# Designing a minibinder for a YbjN domain-containing protein

The target was a YbjN domain-containing protein from a Geminicoccaceae bacterium.

Target sequence: MSAIRMTAMQSLLALALSVMNAGPLEAEPLIDARDPIVLRDIIARYGTAFLMIDIHGDPLIEGRIDGQQFRVHFHECVDGADCKMLGFRRSWVRPELTLERINRWNNERLFGVATLDPGGASTIGLDVNLDHGVTQANFTETVETWRRLLTEFAAYAEGPTG

Starting binder: DEDDPPYDVDNNLEDVKEFIDLDDYDFDNVYTLKSGKEVGYAETKDGGYILLGKNMTLKDFLEIIKFVKKLK

Predicted structure:
């Protein structure tokens, strides 16, 4: 083989080795509601969080962020496992909002829904689909969103009733 | 101290005490996982369970769910 042909064969071999040694792109691993442990651990970075089991036998996370206590309910479970969705919830027993003020809150926000519970408490909630997975970074942003909702709704609920 | 459970916990124990009064619950109830790890459990007022354990894996948690369902 001439020097040109050997150079071409060495270049093709080096290119093939580069392709063979290039691993797949490193995608961030996905998490979902099938693993309450990893979700609890991410929430705990912002305060405290611990696992419970609710009355239905499903996972439940009890949390506290910036002095505000809340629960994370797990939904679409099969016998307490393989859950698909979350519901973040905090209720305010003492401050009472009118339906007009609740409707105003809901119209002014991208995330979160305020409601009046049958017991007369106002509740701020954030429902999250985790089916088919999210990155840890995405779920971290969801927890950041929840933290902001907690602070903003607490201030809103304690504002003028009028 | 005298209120501390006799087993390791996943969470900071002082943080758990913010949510519950350990004297109100019987955390002497212990489930021994297949791994040999111990997890305390106590029924809540709304019929659920609080769990006290450390380094609990997903497999461990699912094992505990099956166990507490038998208590009902």
């Amino acid at each position: 083989m001439s020097a040109i042909r050997m150079t071409a064969m060495q270049s093709l071999l080096a290119l093939a080795l580069s392709v063979m040694n290039a691993g797949p792109l490193e995608a961030e691993p996905l998490i979902d509601a099938r693993d309450p442990i990893v979700l609890r651990d991410i929430i705990a970075r912002y305060g405290t969080a611990f696992l419970m089991i609710d009355i239905h036998g499903d996972p439940l996370i009890e949390g506290r962020i910036d002095g505000q206590q809340f629960r994370v309910h797990f939904h679409e479970c099969v016998d307490g496992a393989d859950c698909k969705m979350l519901g973040f919830r905090r209720s305010w027993v003492r401050p009472e909002l009118t339906l007009e003020r609740i409707n105003r809150w809901n119209n002014e926000r991208l995330f979160g829904v305020a409601t009046l519970d049958p017991g007369g408490a106002s509740t701020i909630g954030l429902d999250v689909n985790l089916d088919h997975g999210v990155t840890q970074a995405n779920f971290t942003e969801t927890v950041e969103t929840w933290r902001r909702l907690l602070t903003e709704f607490a201030a809103y609920a304690e504002g003028p009733t009028g | 101290d005298e209120d501390d459970p006799p087993y390791d916990v996943d969470n900071n124990l002082e943080d758990v005490k913010e949510f519950i009064d350990l004297d109100d619950y019987d955390f002497d109830n212990v489930y021994t996982l297949k791994s040999g790890k111990e997890v305390g459990y106590a029924e809540t007022k709304d019929g659920g369970y609080i769990l006290l354990g450390k380094n609990m894996t997903l497999k461990d948690f699912l094992e505990i769910i099956k166990f507490v369902k038998k208590l009902k």

All structures and outcomes here were model predictions, and experiments might show different effects.

## The binder's helices and nearby loops

Step 1 gave the binder aspartate in place of Glu18 and lysine in place of Leu58, which on this prediction would weaken binding. In the first helix, Glu18 had grazed the target's Arg64, and Asp18 made a backbone hydrogen bond to it. In the second helix, Lys58 lay against the target's Arg34 and Asp35, as leucine had. These contacts did not explain the loss, and the starting design remained the parent, the best so far.

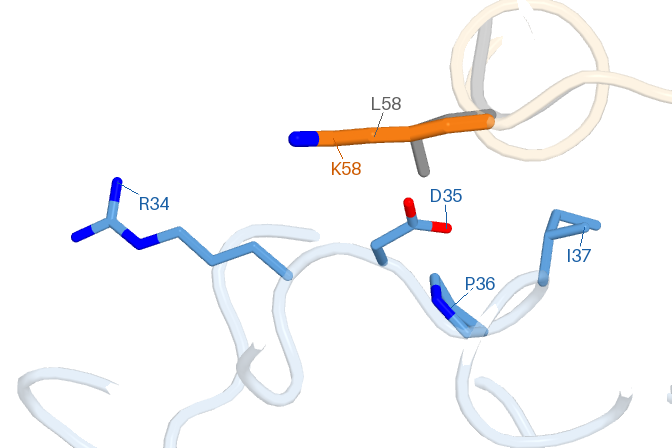
Lysine in place of Leu58 near target Arg34, Asp35, Pro36 and Ile37, with the old side chain gray, the new one orange and the target blue. These views use one predicted model apiece and draw its polar contacts as dashes; only those that persist from model to model count as bonds in the text.

In step 2, with alanine in place of Glu18 and histidine in place of Asp46, predicted binding trailed the parent's. Ala18 had no lasting contact. The loop residue Asp46 had formed a salt bridge with the target's Arg71, whereas histidine only brushed Arg71 and Ile55. Losing that charge pair was a plausible cost.

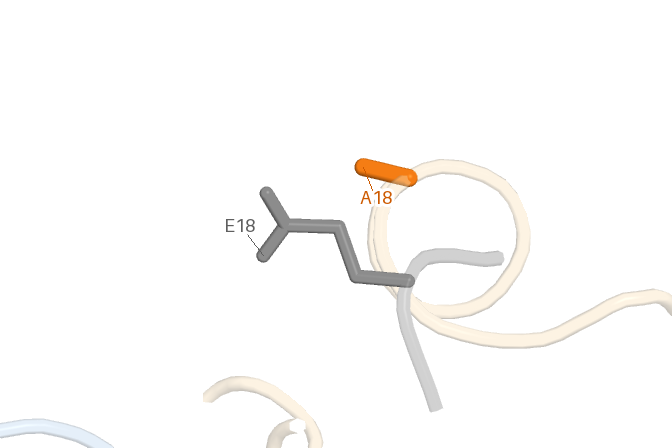
Alanine in place of Glu18, with the old binder overlaid on the new pose and no target residue close enough to draw.

The computed outcome of step 3, phenylalanine in place of both Glu18 and Ile50, was a loss. Phe18 found no steady partner. In the third strand, Ile50 had skimmed the target's Phe50 and Met52, while its replacement made a backbone hydrogen bond with target Ile53. The binder shifted and its Phe19 left target Glu62 and Gln69, which may have outweighed the gains.

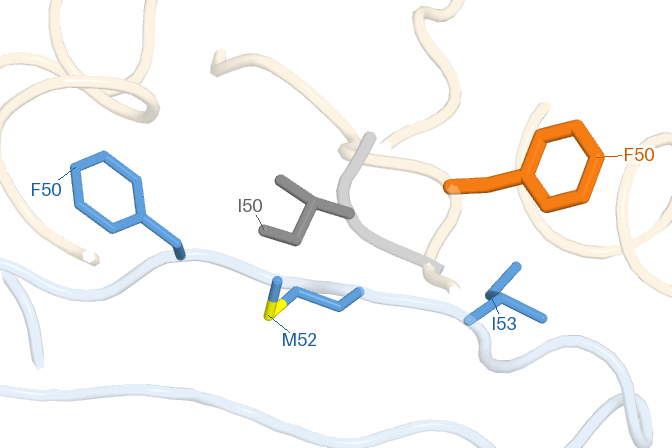
Phenylalanine in place of Ile50, with target Phe50, Met52 and Ile53.

## Around the target's Phe50

With leucine in place of Pro6 and tyrosine in place of Ile20 in step 4, binding was presumably enhanced. Neither original loop residue had held a steady contact, nor did Leu6. Tyr20, however, rested on the target's Phe50 and Met52 and hydrogen-bonded to its Arg71. A ring tipped with a hydroxyl suits such a mixed surface, making tyrosine the likelier contributor. Both changes entered the new parent.

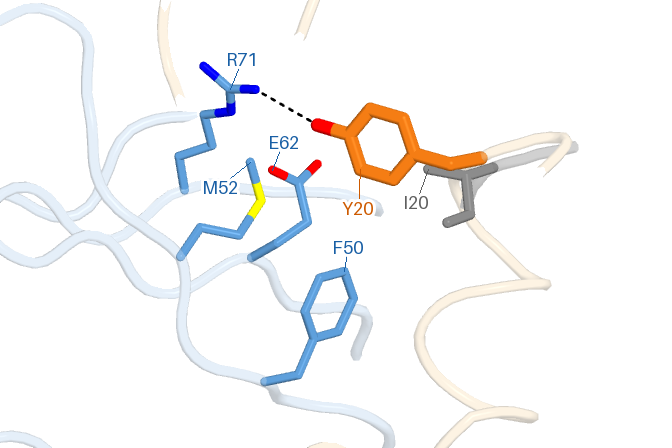
Tyrosine in place of Ile20, with target Phe50, Met52, Glu62 and Arg71.

With asparagine in place of Leu6 and aspartate in place of Phe19 in step 5, modelled binding weakened. Position 6 stayed uninvolved. From the first helix, Phe19 had covered the target's Thr48, Phe50, Glu62, Gly63, Arg64 and Gln69. Aspartate reached only the last two, forming a salt bridge with Arg64, while binder Glu18 lost the bonds it had made in this parent to Arg64 and Thr48. A charge pair apparently could not replace the ring's broad coverage.

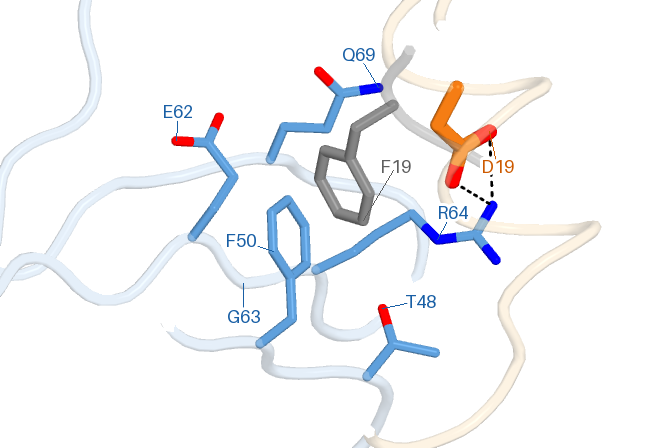
Aspartate in place of Phe19, with target Thr48, Phe50, Glu62, Gly63, Arg64 and Gln69.

Step 6, isoleucine in place of both Val9 and Tyr20, was predicted to reduce affinity relative to the parent. Loop position 9 made no steady contact either way, and Ile20 gave up all of tyrosine's interactions. Since Leu6 was still present, this strengthened the case for Tyr20.

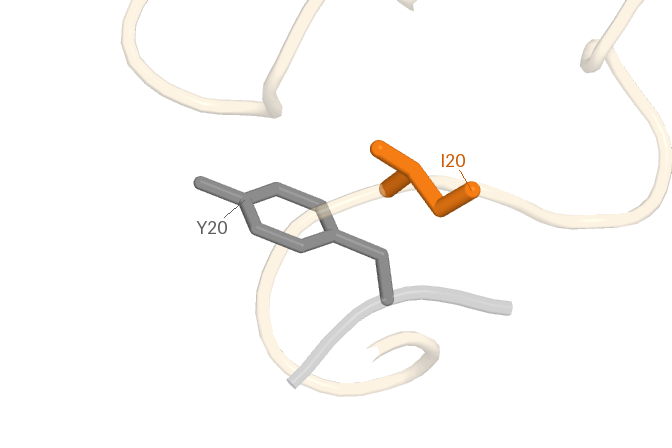
Isoleucine in place of Tyr20, with the old binder overlaid on the new pose and no target residue close enough to draw.

## The second helix and third strand

Step 7 put histidine in place of Leu58 and glutamate in place of Lys72, which on this prediction would make binding far weaker. His58 kept leucine's contact with target Asp35 and added a hydrogen bond to the backbone of Arg34. The terminal residue 72 still just grazed target Ile55. These local contacts did not explain so large a loss, but the binder moved and Glu18 lost its bonds to target Thr48 and Arg64.

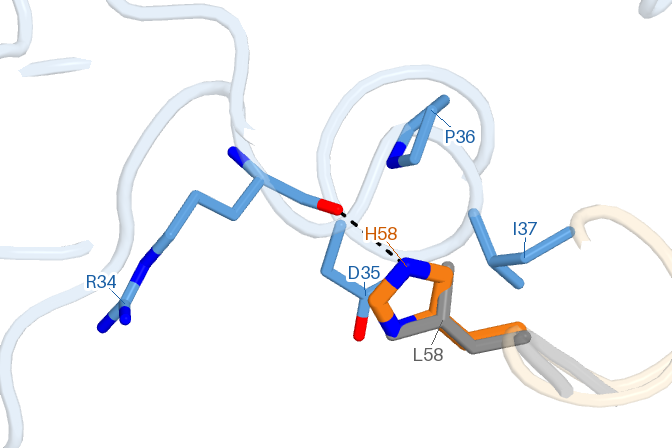
Histidine in place of Leu58, with target Arg34, Asp35, Pro36 and Ile37.

In step 8, with tryptophan in place of Tyr49 and valine in place of Leu62, computed binding fell short of the parent's. Trp49 preserved the strand's backbone hydrogen bond with target Ile53 and added packing there. Val62, in the second helix, no longer reached target Ala81, and binder Lys69 lost its hold on target His56 and Asp79. The shorter side chain may have loosened this helix's fit.

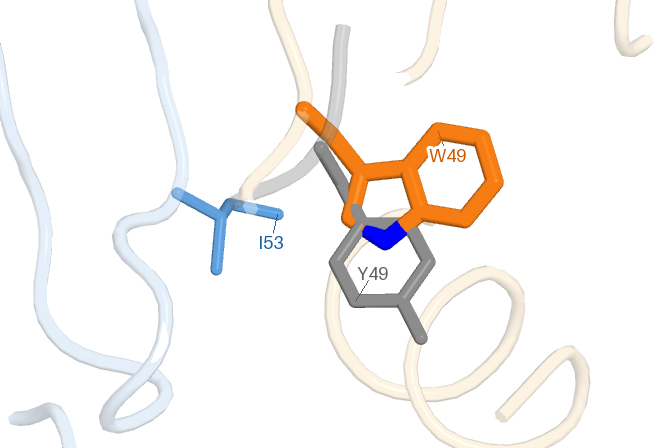
Tryptophan in place of Tyr49, with target Ile53.

For step 9, leucine in place of Asn11 and arginine in place of Ile50, the predicted result was a loss. From its loop, Asn11 had hydrogen-bonded to the target's Arg40 and Leu51 backbone, which a leucine side chain cannot do. Arg50 lay more fully against target Met52 and paired with Glu62, but approached the like-charged Arg71. Either the missing bonds or repulsion could have been responsible.

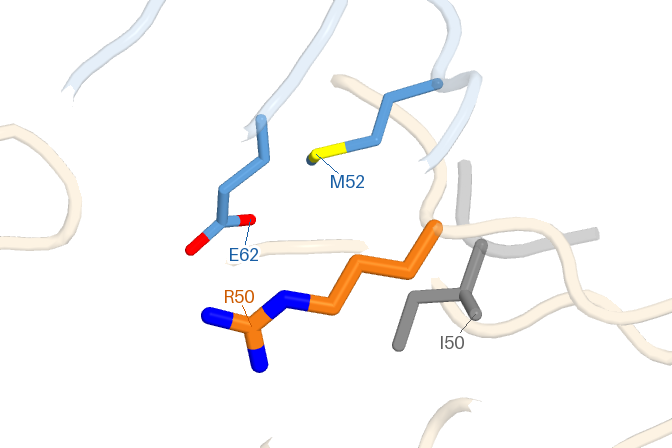
Arginine in place of Ile50, with target Met52 and Glu62.

## Along the target's strand from Thr48 to Ile53

With isoleucine in place of Phe19 and tryptophan in place of Val68 in step 10, binding was presumably much reduced. Ile19 retained only the target's Phe50 and Glu62. Trp68, in the second helix, spread beyond target Ile53 to Ile55, His56 and Gly57, while binder Ile65 lost target Pro59. Poorer coverage at 19 and crowding at 68 were both possible causes.

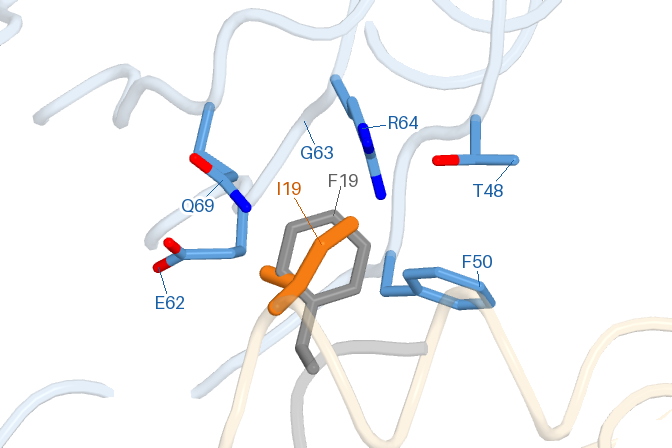
Isoleucine in place of Phe19, with target Thr48, Phe50, Glu62, Gly63, Arg64 and Gln69.

With glutamate in place of Asp10 and valine in place of Leu51 in step 11, predicted binding declined. Loop position 10 had no steady contact in parent or variant. Val51, in the third strand, stayed on target Ile53 and gained a backbone hydrogen bond with target Leu51. The first helix, however, lost contacts with target Thr48 and Phe50, perhaps the price of that closer strand pairing.

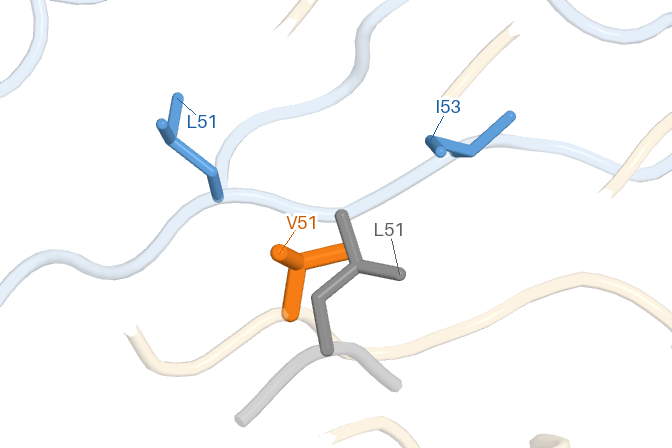
Valine in place of Leu51, with target Leu51 and Ile53.

Step 12, glutamate in place of Asp10 and tyrosine in place of Phe19, was expected to lower affinity compared with the parent. Glu10 again had no partner. The binder shifted, and Tyr19 kept none of phenylalanine's contacts, suggesting that this site had little room for an added hydroxyl.

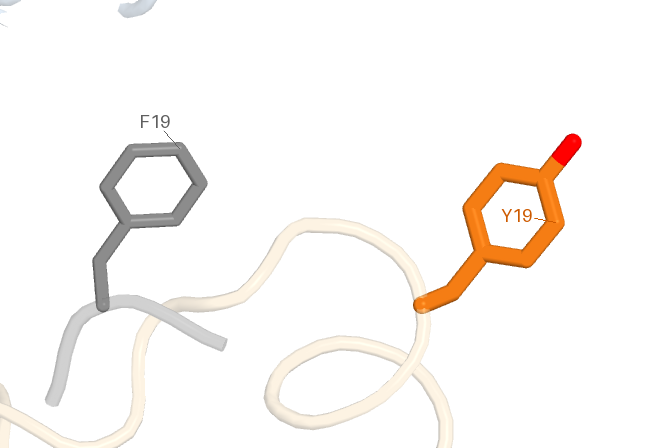
Tyrosine in place of Phe19, with the old binder overlaid on the new pose and no target residue close enough to draw.

Step 13 put alanine in place of Val9 and lysine in place of Glu18, which on this prediction would weaken binding. Position 9 remained unengaged. Lys18 lost glutamate's bonds to target Thr48 and Arg64, as might be expected of a positive charge near arginine, and binder Phe19 slipped off target Phe50.

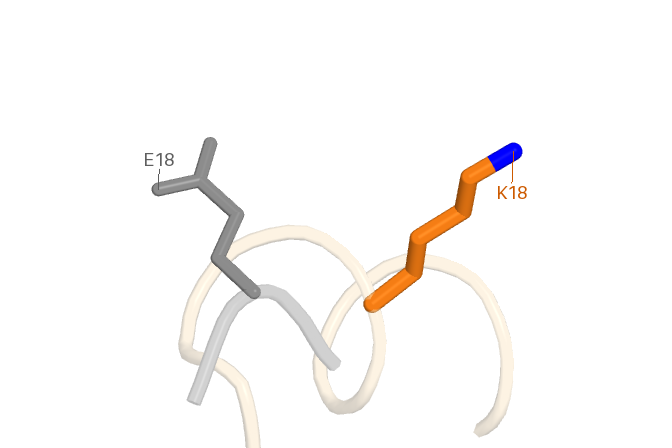
Lysine in place of Glu18, with the old binder overlaid on the new pose and no target residue close enough to draw.

In step 14, with isoleucine in place of Tyr49 and tryptophan in place of Lys72, modelled binding lagged far behind the parent's. Ile49 kept the backbone bond to target Ile53, and Trp72 settled against target Ile55 and Gly57, where lysine had hardly reached. The binder shifted, however, and the first helix lost contacts with target Thr48 and Phe50, possibly a poor exchange.

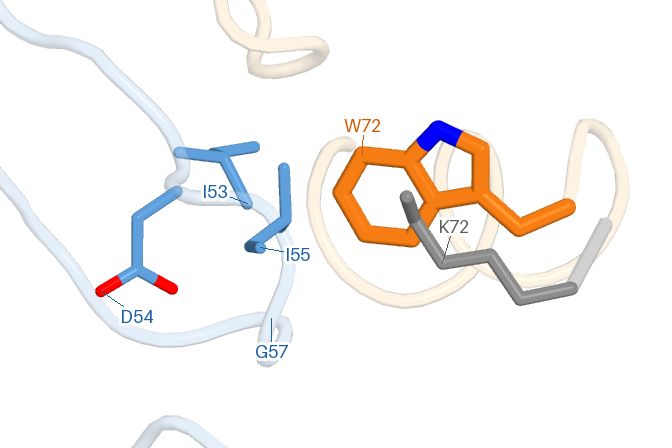
Tryptophan in place of Lys72, with target Ile53, Asp54, Ile55 and Gly57.

The predicted outcome of step 15, isoleucine in place of Asp15 and asparagine in place of Asp21, was an improvement. In the first helix, Asp15 had rested on target Thr48, whereas Ile15 lay against target Phe50, a natural partner for a nonpolar side chain. Loop position 21 made no steady contact either way. The new packing was a likely cause, though removing negative charge may also have helped. Both changes were carried forward.

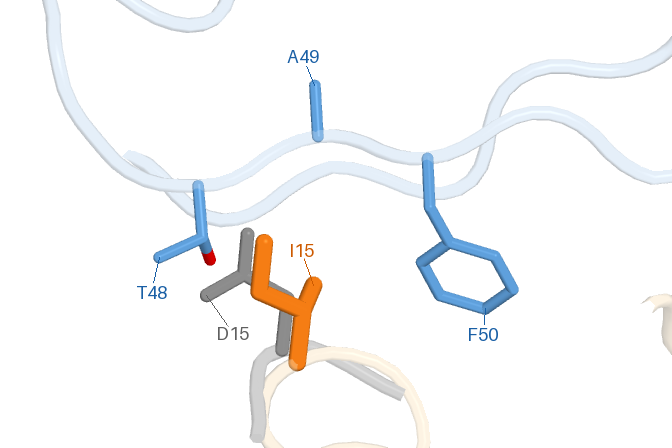
Isoleucine in place of Asp15, with target Thr48, Ala49 and Phe50.

With tyrosine in place of Val9 and leucine in place of Ile65 in step 16, binding was presumably reduced. Val9 had brushed the target's Arg40 and Asp41. Tyr9 instead met target Phe50, which binder Ile15 lost as the pose shifted. In the second helix, Leu65 kept target Ile53 and Gly80 but lost Pro59. Competition for Phe50 or a poorer helix fit could explain the result.

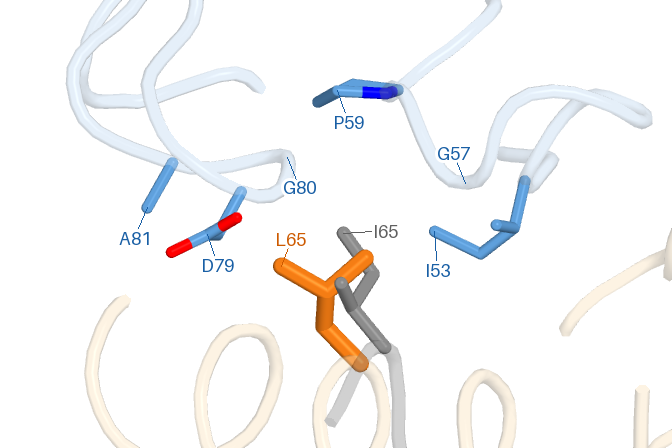
Leucine in place of Ile65, with target Ile53, Gly57, Pro59, Asp79, Gly80 and Ala81.

## What the target wanted

The best design came from step 15 and differed from the start by Leu6, Ile15, Tyr20 and Asn21. It was predicted to bind better, with a confidently modelled interface.

Final binder: DEDDPLYDVDNNLEIVKEFYNLDDYDFDNVYTLKSGKEVGYAETKDGGYILLGKNMTLKDFLEIIKFVKKLK

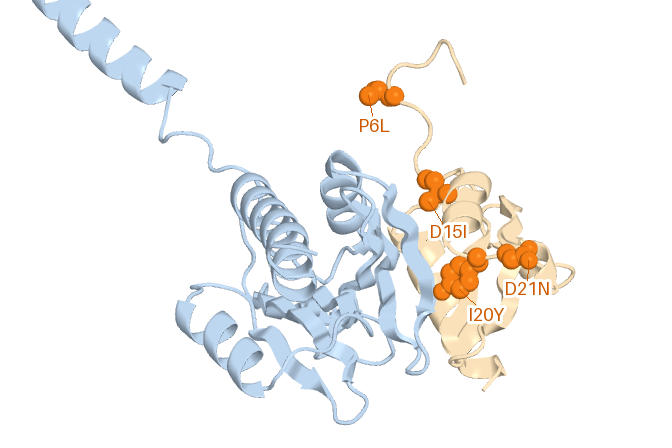
The whole final complex, with the target pale blue, the binder pale orange and the changed side chains as orange spheres.

The predictions favored nonpolar cover for the target's Phe50, supplied by binder Ile15, Val16, Phe19 and Tyr20, with phenylalanine at 19 and a hydrogen-bonding ring at 20. Target Ile53 paired with the backbone of binder Tyr49 and met the hydrophobic Leu51, Phe61, Ile65 and Val68, while binder Leu62 reached target Ala81. The acidic binder residues Asp10, Glu18 and Asp46 matched target Arg40, Arg64 and Arg71, respectively.

Because changes came in pairs, individual blame remained uncertain. Still, the predictions argued against replacing Glu18 or Phe19, removing the polar groups at 11 and 46, shortening Leu62, or placing tryptophan at 68 or 72. New contacts were generally not favored when they came at the expense of the first helix's hold on the target.